# Fitting a nanobody to a mostly hydrophobic site on a phage protein

The chemical problem at this site was how to cover aromatic and aliphatic side chains, many of them on helices, while giving the polar groups among them suitable partners. Burying a greasy surface is favorable, but stripping water from an unpaired charge or hydroxyl is costly.

The target was a phage protein from an unclassified member of the Caudoviricetes: MTEEFEIQDAACPPRKPIVLNAPASVDKACIAHEEAYKKVFGVVPTGYTYDVDSRMIYVGSDAGVSLKRLKELTRMLNWRA

The starting nanobody was: QVQLVESGGGSVQAGGSLRLSCAASGSIYMILGMGWYRQAPGKQRELVAAIDLYGNIHYADFVKGRFTISRDNAKNTVYLQMNSLKPEDTAVYYCKAIAPLSGSGYEIYVYWGQGTQVTVSS

In silico complex, binder last:
Amino acid sequence: MTEEFEIQDAACPPRKPIVLNAPASVDKACIAHEEAYKKVFGVVPTGYTYDVDSRMIYVGSDAGVSLKRLKELTRMLNWRA
Amino acid sequence: QVQLVESGGGSVQAGGSLRLSCAASGSIYMILGMGWYRQAPGKQRELVAAIDLYGNIHYADFVKGRFTISRDNAKNTVYLQMNSLKPEDTAVYYCKAIAPLSGSGYEIYVYWGQGTQVTVSS
């Protein structure tokens, strides 16, 4: 991806939600997280999914994180000394 | 403070395999990412493979399915299984980790191992 609508190992995007079937607050947090993650790792994550029942956000294939935890991790990734 | 120790390097004939290990130790609150970089003489250090805190994996294009990165979270250790090795894979392989300084702040730092030599003969 280097194309706007293909893989992001190597890139994103028009104004569609980054995570489907999620509240706007979750989607906004995922957008901020993606920006912070890219600054640190040089690539974007493989994707974001949201489990409505557990209210957990999955970034890749590992265990999910709460919205609160995602915001904490985003702040950490954005840190500049 | 995080210390990284690589192991598993050595010499092998082309087509052979090696398994690299990198163990993180010290005062570890969490690890945001770990990975492998390599540097051949006269060349810049380049990404080989990385895995983040969520389990997302990134490979450089030259890997082409020959190497596999994996992680043992209980041991804070990352591995690189290197198969179908070629002479152009000859380099010093460095482990990299990204981690916060402590659990009481948001400062993050980059840590590097001292490197392990991989030599592939034709």

All structures and binding effects here were computed, not measured. Numbering runs sequentially along each chain, without an antibody scheme, and residues belong to the binder unless labelled as the target's. Each design was built on, and compared with, the best one so far, called the reference.

## CDR3 and the surface around target M76

The first design was G33F/P100G/G105P/Y106P. G33 had grazed target F41, and G105 target M76. P100 had packed against target M76, and Y106 against target R75 and M76. This variant showed much better predicted binding and became the reference.

F33 now packed on target F41 and P106 on target W79, while G100 and P105 made no lasting contact. Y29 gained target M76, and L32 gained target F41 and L77. The hydrogen bond from N56 to target T46 and the salt bridge from R71 to target D62 disappeared. Fuller hydrophobic coverage plausibly outweighed those losses, though no single substitution could be credited.

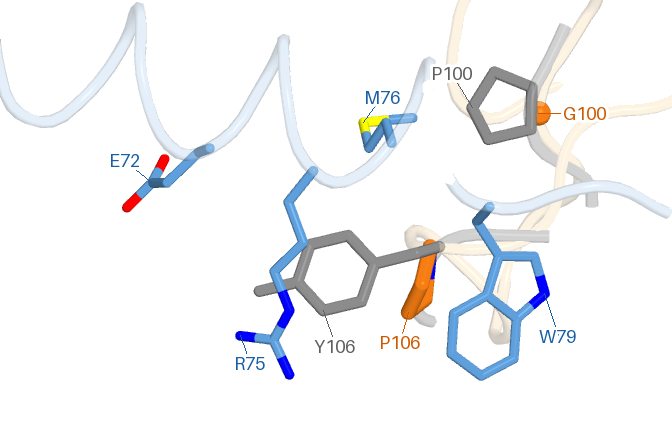
Y106P and P100G near target R75, M76 and W79, with old side chains in gray, new ones in orange and target residues in blue. Each close-up shows one of several predicted models, with close polar atoms joined by dashes; the text counts only contacts that most of the models share.

## CDR2 and its neighboring loops

In N56I/I98E, N56 had hydrogen-bonded to the backbone of target V59 and packed on target G60, while I98 had rested on target V40 and F41. Predicted binding worsened sharply, and no reliable pose emerged. Isoleucine cannot make a side-chain hydrogen bond, and glutamate would put a charge against a nonpolar patch, so either could have been responsible.

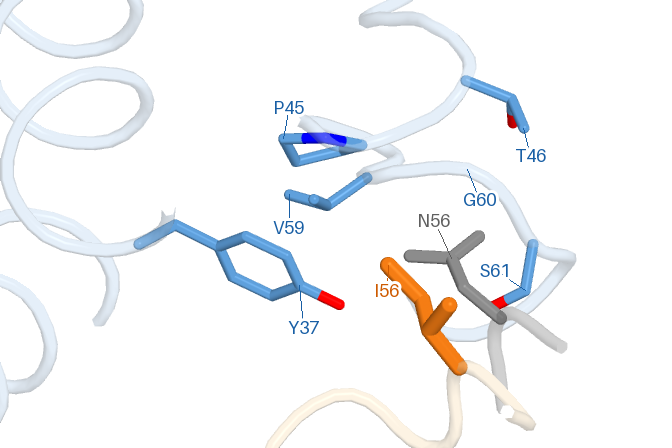
N56I beside target T46, V59 and G60.

Next came Y29Q/D52I/P105W/P106F. Y29 had packed on target M76, D52 had packed against and hydrogen-bonded to target Y37, P105 had no stable partner, and P106 had met target W79. If I had to sum up the prediction briefly, it'd be much worse. The binder could not be placed with confidence. Losing the carboxylate that suited the target's tyrosine hydroxyl may have hurt, as may adding bulky rings to CDR3.

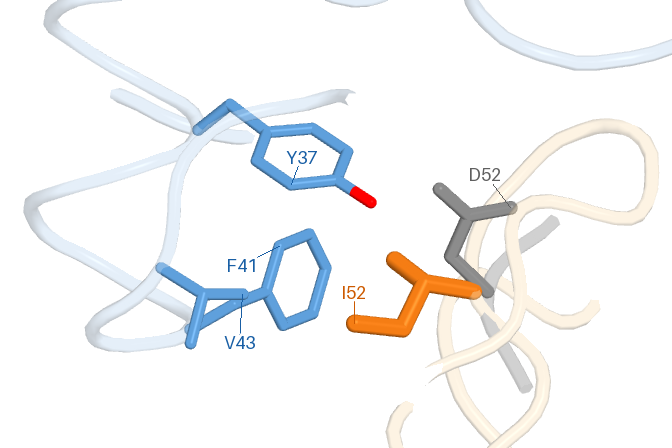
D52I with target Y37, F41 and V43.

## CDR1 and CDR3 along the target's R69–L77 helix

M30I/P106G replaced a methionine that had packed on target L73 and M76, and the proline against target W79. Binding-wise, this variant was predicted to be improved, and it became the reference.

I30 only brushed target R69, L73 and M76, and G106 only brushed target M76 and W79. Y29 gained a hydrogen bond to target R69, but packing was lost between L32 and target L77, L53 and target F41, and Y109 and target A81. The contacts did not readily explain the gain, although a shorter side chain and a more flexible backbone may have let the loops settle differently.

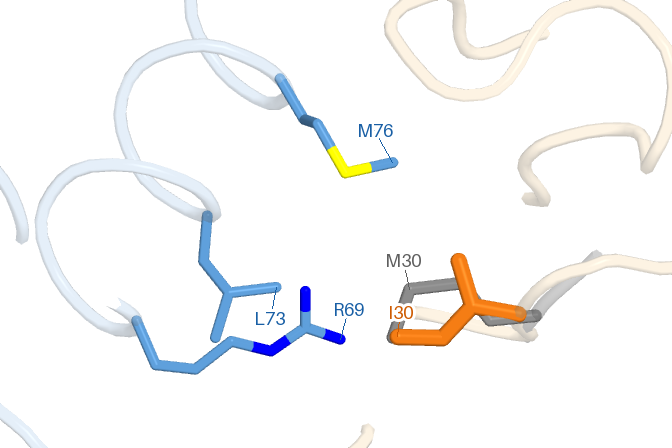
M30I facing target R69, L73 and M76.

I30A/I108V trimmed I30, with its light touch on target R69, L73 and M76, and I108, which had packed on target M76. The variant showed much poorer modelled binding.

A30 still grazed target R69 and M76, and V108 still packed on target M76. Y29 hydrogen-bonded to target E72, and L32 traded target F41 for target M76 and L77. I98 lost both target V40 and F41. My inference is that the smaller side chains let the interface shift away from that hydrophobic patch.

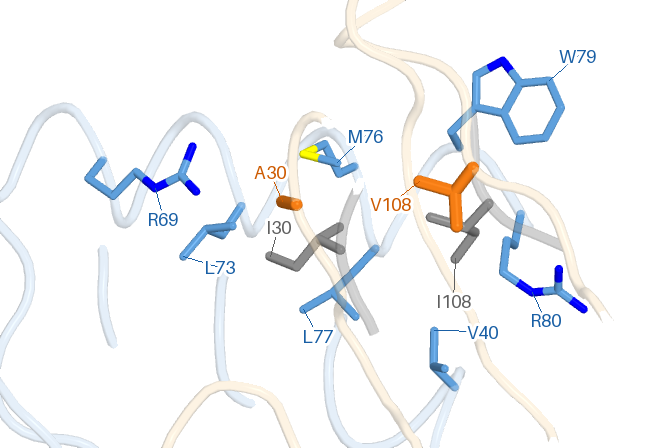
I108V and I30A with target V40, R69, L73, M76 and L77.

## The V59 backbone and the hydrophobic face of the target

N56I/G106P changed the asparagine that had bonded to the target V59 backbone and the glycine that had skimmed target M76 and W79. Computed binding fell steeply.

I56 packed on target P45 and P106 on target W79, while L32 lost target F41 and I98 lost target V40. Proline at 106 had been accommodated in the previous reference, which made me suspect the missing hydrogen bond, though this pair could not settle it.

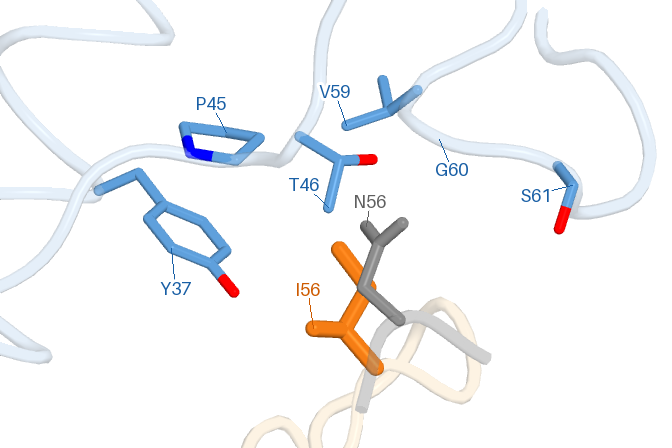
N56I near target P45, V59 and G60.

L32Y/Y109L altered L32, which had lain against target F41, and Y109, which had lain against target W79. In short, the forecast was far worse, with no dependable pose. Tyrosine may have been too large or polar for position 32, and leucine offered the target's tryptophan no aromatic face.

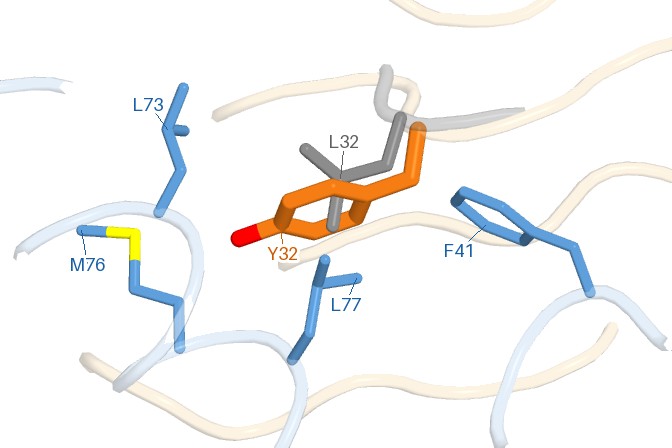
L32Y among target F41, L73, M76 and L77.

I30A/N56I again removed the isoleucine near target R69, L73 and M76 and the asparagine at target V59 and G60. Binding-wise, the variant was predicted to be severely impaired, and its placement was uncertain. Both substitutions had now fared badly with different partners, which cast suspicion on each without isolating either.

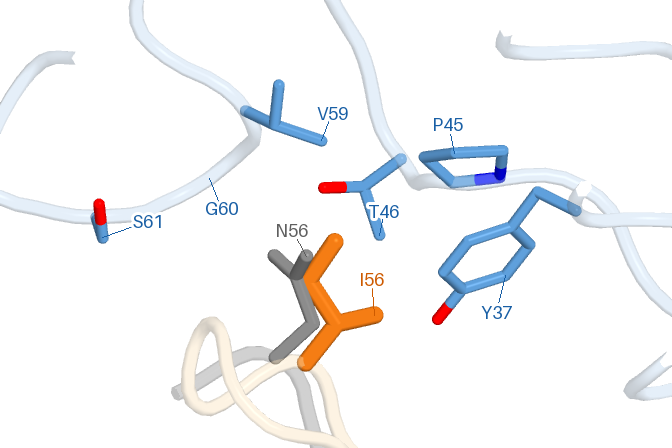
N56I alongside target T46, V59, G60 and S61.

In L53Y/E107L, L53 had packed on target L73 and E107 on target W79. The variant showed far weaker predicted binding and no convincing pose. A tyrosine could have crowded the contact between the leucines, while replacing glutamate might have left a greasy side chain partly exposed to water.

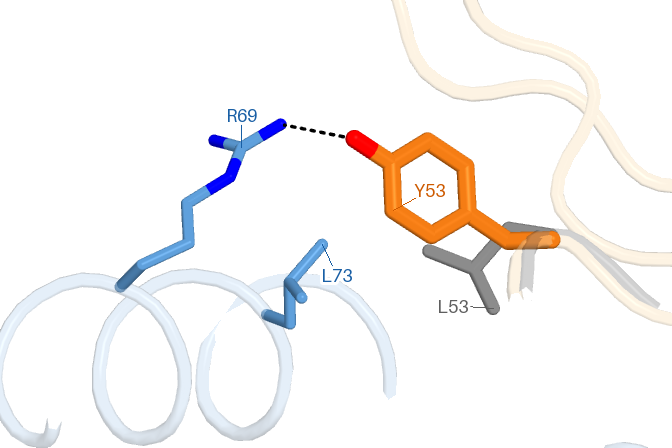
L53Y next to target R69 and L73.

L32I/P105L/G106I/I108E followed. L32 had packed on target F41 and I108 on target M76. P105 had just reached target M76, and G106 target M76 and W79. Expected binding deteriorated greatly, with no trustworthy complex to inspect. A charge against methionine was an obvious suspect, but branched side chains at 32 and 106 could also have changed the loop shapes.

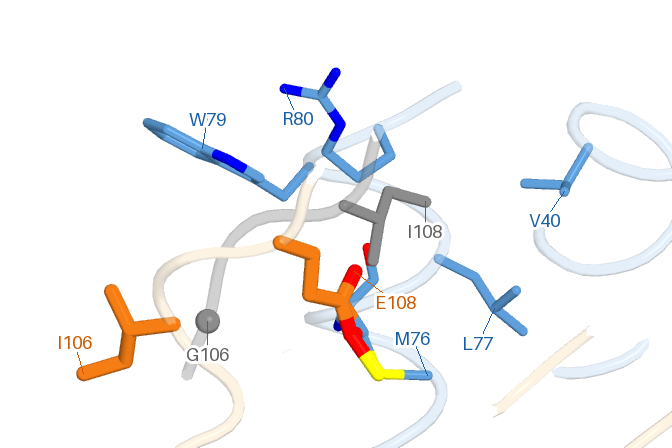
I108E and G106I near target V40, M76, L77 and W79.

## The surfaces around target Y37 and F41

Y29I/D52V/Y54I/G106R touched all three loops. Y29 had hydrogen-bonded to target R69 and packed on target M76, D52 had bonded to target Y37, and G106 had grazed target M76 and W79. Y54 had packed on target H33, Y37, V59 and L73, with a hydrogen bond to target H33 and a backbone one to target S61. I'd sum up the computed result as much worse. No credible pose was found, perhaps because aliphatic residues could replace neither the side-chain hydrogen bonds nor the broad ring of Y54.

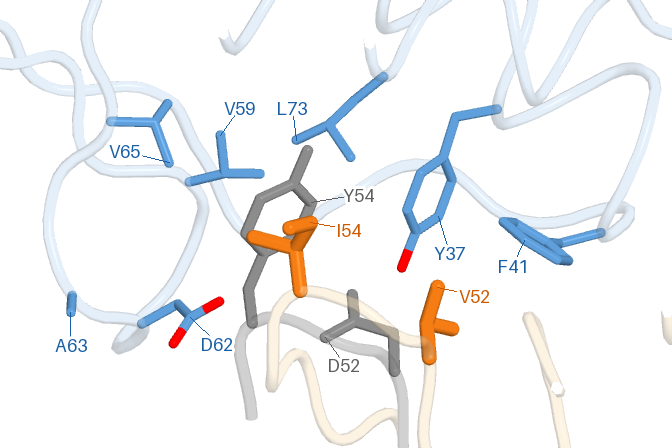
Y54I and D52V with target Y37, F41, V59 and L73.

In Y29E/L32Y/P105K/E107Y, the old contacts were Y29 with target R69 and M76, L32 with target F41, P105 faintly with target M76, and E107 with target W79. On binding, the variant was modelled as heavily impaired, without a well-defined pose. Glutamate might in principle have paired with target R69, but it lacked the ring that had covered target M76, and tyrosine at 32 remained a suspect.

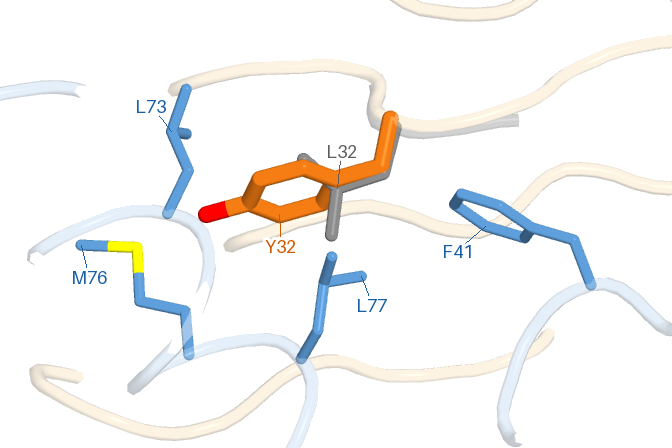
L32Y close to target F41, M76 and L77.

Y29D/F33E/N56G/S102K replaced Y29 at target R69 and M76, F33 at target F41, N56 at target V59 and G60, and S102, which had no consistent contact. The variant showed much poorer predicted binding and could not be positioned reliably. Carboxylates were probably poor substitutes for rings on nonpolar surfaces, and glycine had no side chain to offer the target backbone.

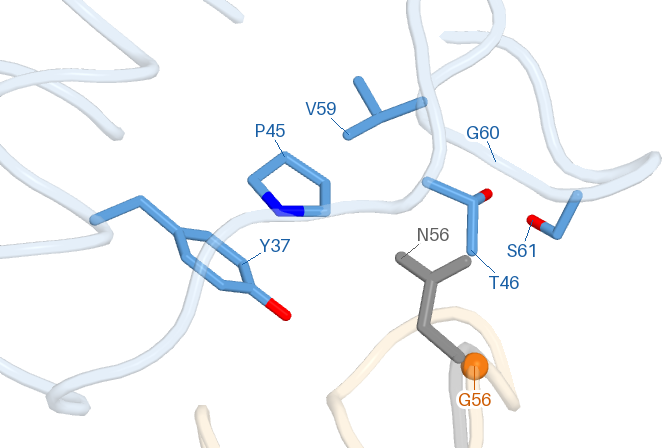
N56G near target V59 and G60, with the variant laid onto the reference's pose.

In D52P/H58N/S104R/P105R, D52 and H58 had both hydrogen-bonded to target Y37, and H58 had also packed on target V43. S104 had no regular partner, and P105 had brushed target M76. Predicted binding dropped a long way, leaving no secure pose. Disturbing both partners of the target's tyrosine was a plausible cause, although proline could also have distorted CDR2, and the arginines might have been repelled by target arginines.

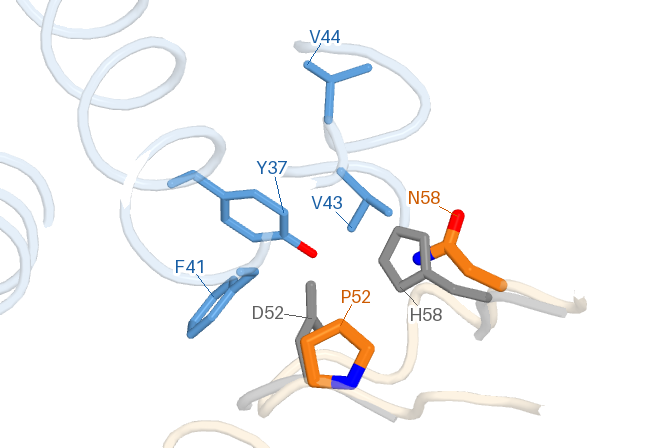
H58N and D52P by target Y37, F41 and V43, with the variant laid onto the reference's pose.

F33G/D52E/N56Y/G106A changed F33 at target F41, D52 at target Y37, N56 at target V59 and G60, and G106 near target M76 and W79. Put briefly, the prediction was far worse, and the binding orientation went unresolved. Glycine gave up the aromatic packing, and the longer residues in CDR2 may have overshot their hydrogen-bond partners despite being polar.

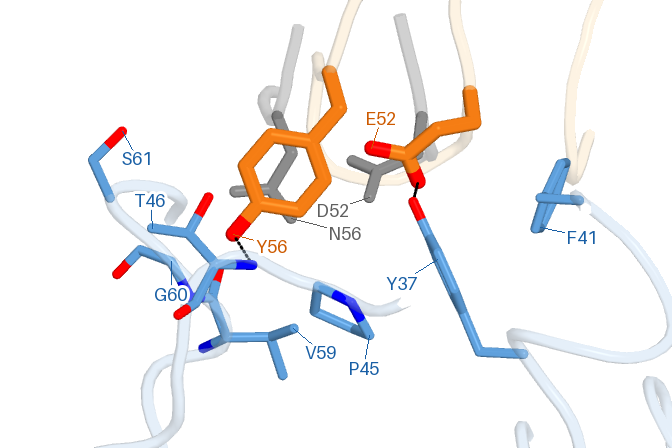
N56Y and D52E among target Y37, T46, V59 and G60.

Y29D/F33E exchanged the rings that had met target R69 and M76, and target F41, respectively. Binding-wise, the variant was predicted to be greatly impaired.

D29 had no persistent contact. E33 still packed on target F41, but L32 lost that residue and I98 lost target V40. The salt bridge from R71 to target D62 returned, apparently without making up for the lost packing and the likely cost of a charge against phenylalanine.

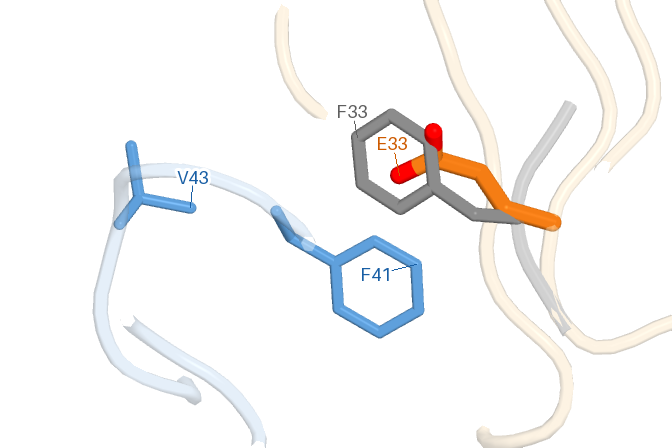
F33E beside target F41 and V43.

## The whole interface

The best design carried M30I/G33F/P100G/G105P/Y106G relative to the start. Its predicted binding was far better, and its modelled interface was moderately confident.

Its sequence was: QVQLVESGGGSVQAGGSLRLSCAASGSIYIILFMGWYRQAPGKQRELVAAIDLYGNIHYADFVKGRFTISRDNAKNTVYLQMNSLKPEDTAVYYCKAIAGLSGSPGEIYVYWGQGTQVTVSS

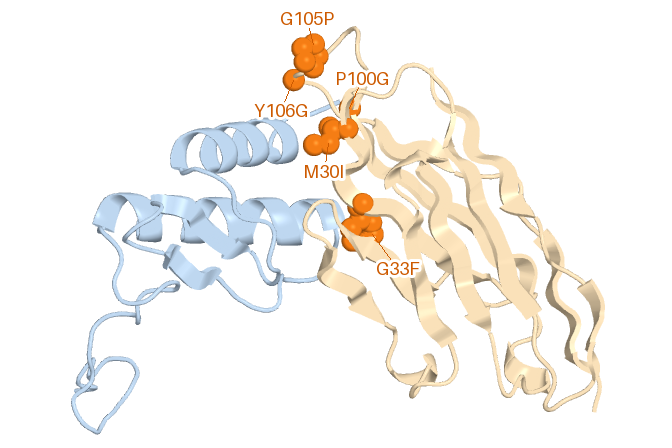
The whole final complex, with the target in pale blue, the binder in pale orange and side chains that differ from the start as orange spheres.

Because substitutions always came in groups, the preferences at individual positions remained inferences. The predictions favored hydrophobic coverage of target V40 and F41 by L32, F33 and I98. Every losing design with an interpretable pose had lost the L32 contact with target F41 and the I98 contact with target V40. They also favored leucine at 53 against target L73, isoleucine at 108 against target M76, and tyrosine at 29 to span target M76 and R69. E107 and Y109 covered target W79, with isoleucine at 30 and glycine at 106 making only light contact.

In CDR2, the predictions favored polar side chains of the right reach: D52 and H58 for target Y37, Y54 for target H33 and the surrounding nonpolar surface, and N56 for the target V59 backbone. They argued against putting carboxylates at 29, 33, 98 or 108, enlarging 32 or 53 to tyrosine, shrinking 30 to alanine, or trading the CDR2 hydrogen bonds for extra hydrophobic bulk.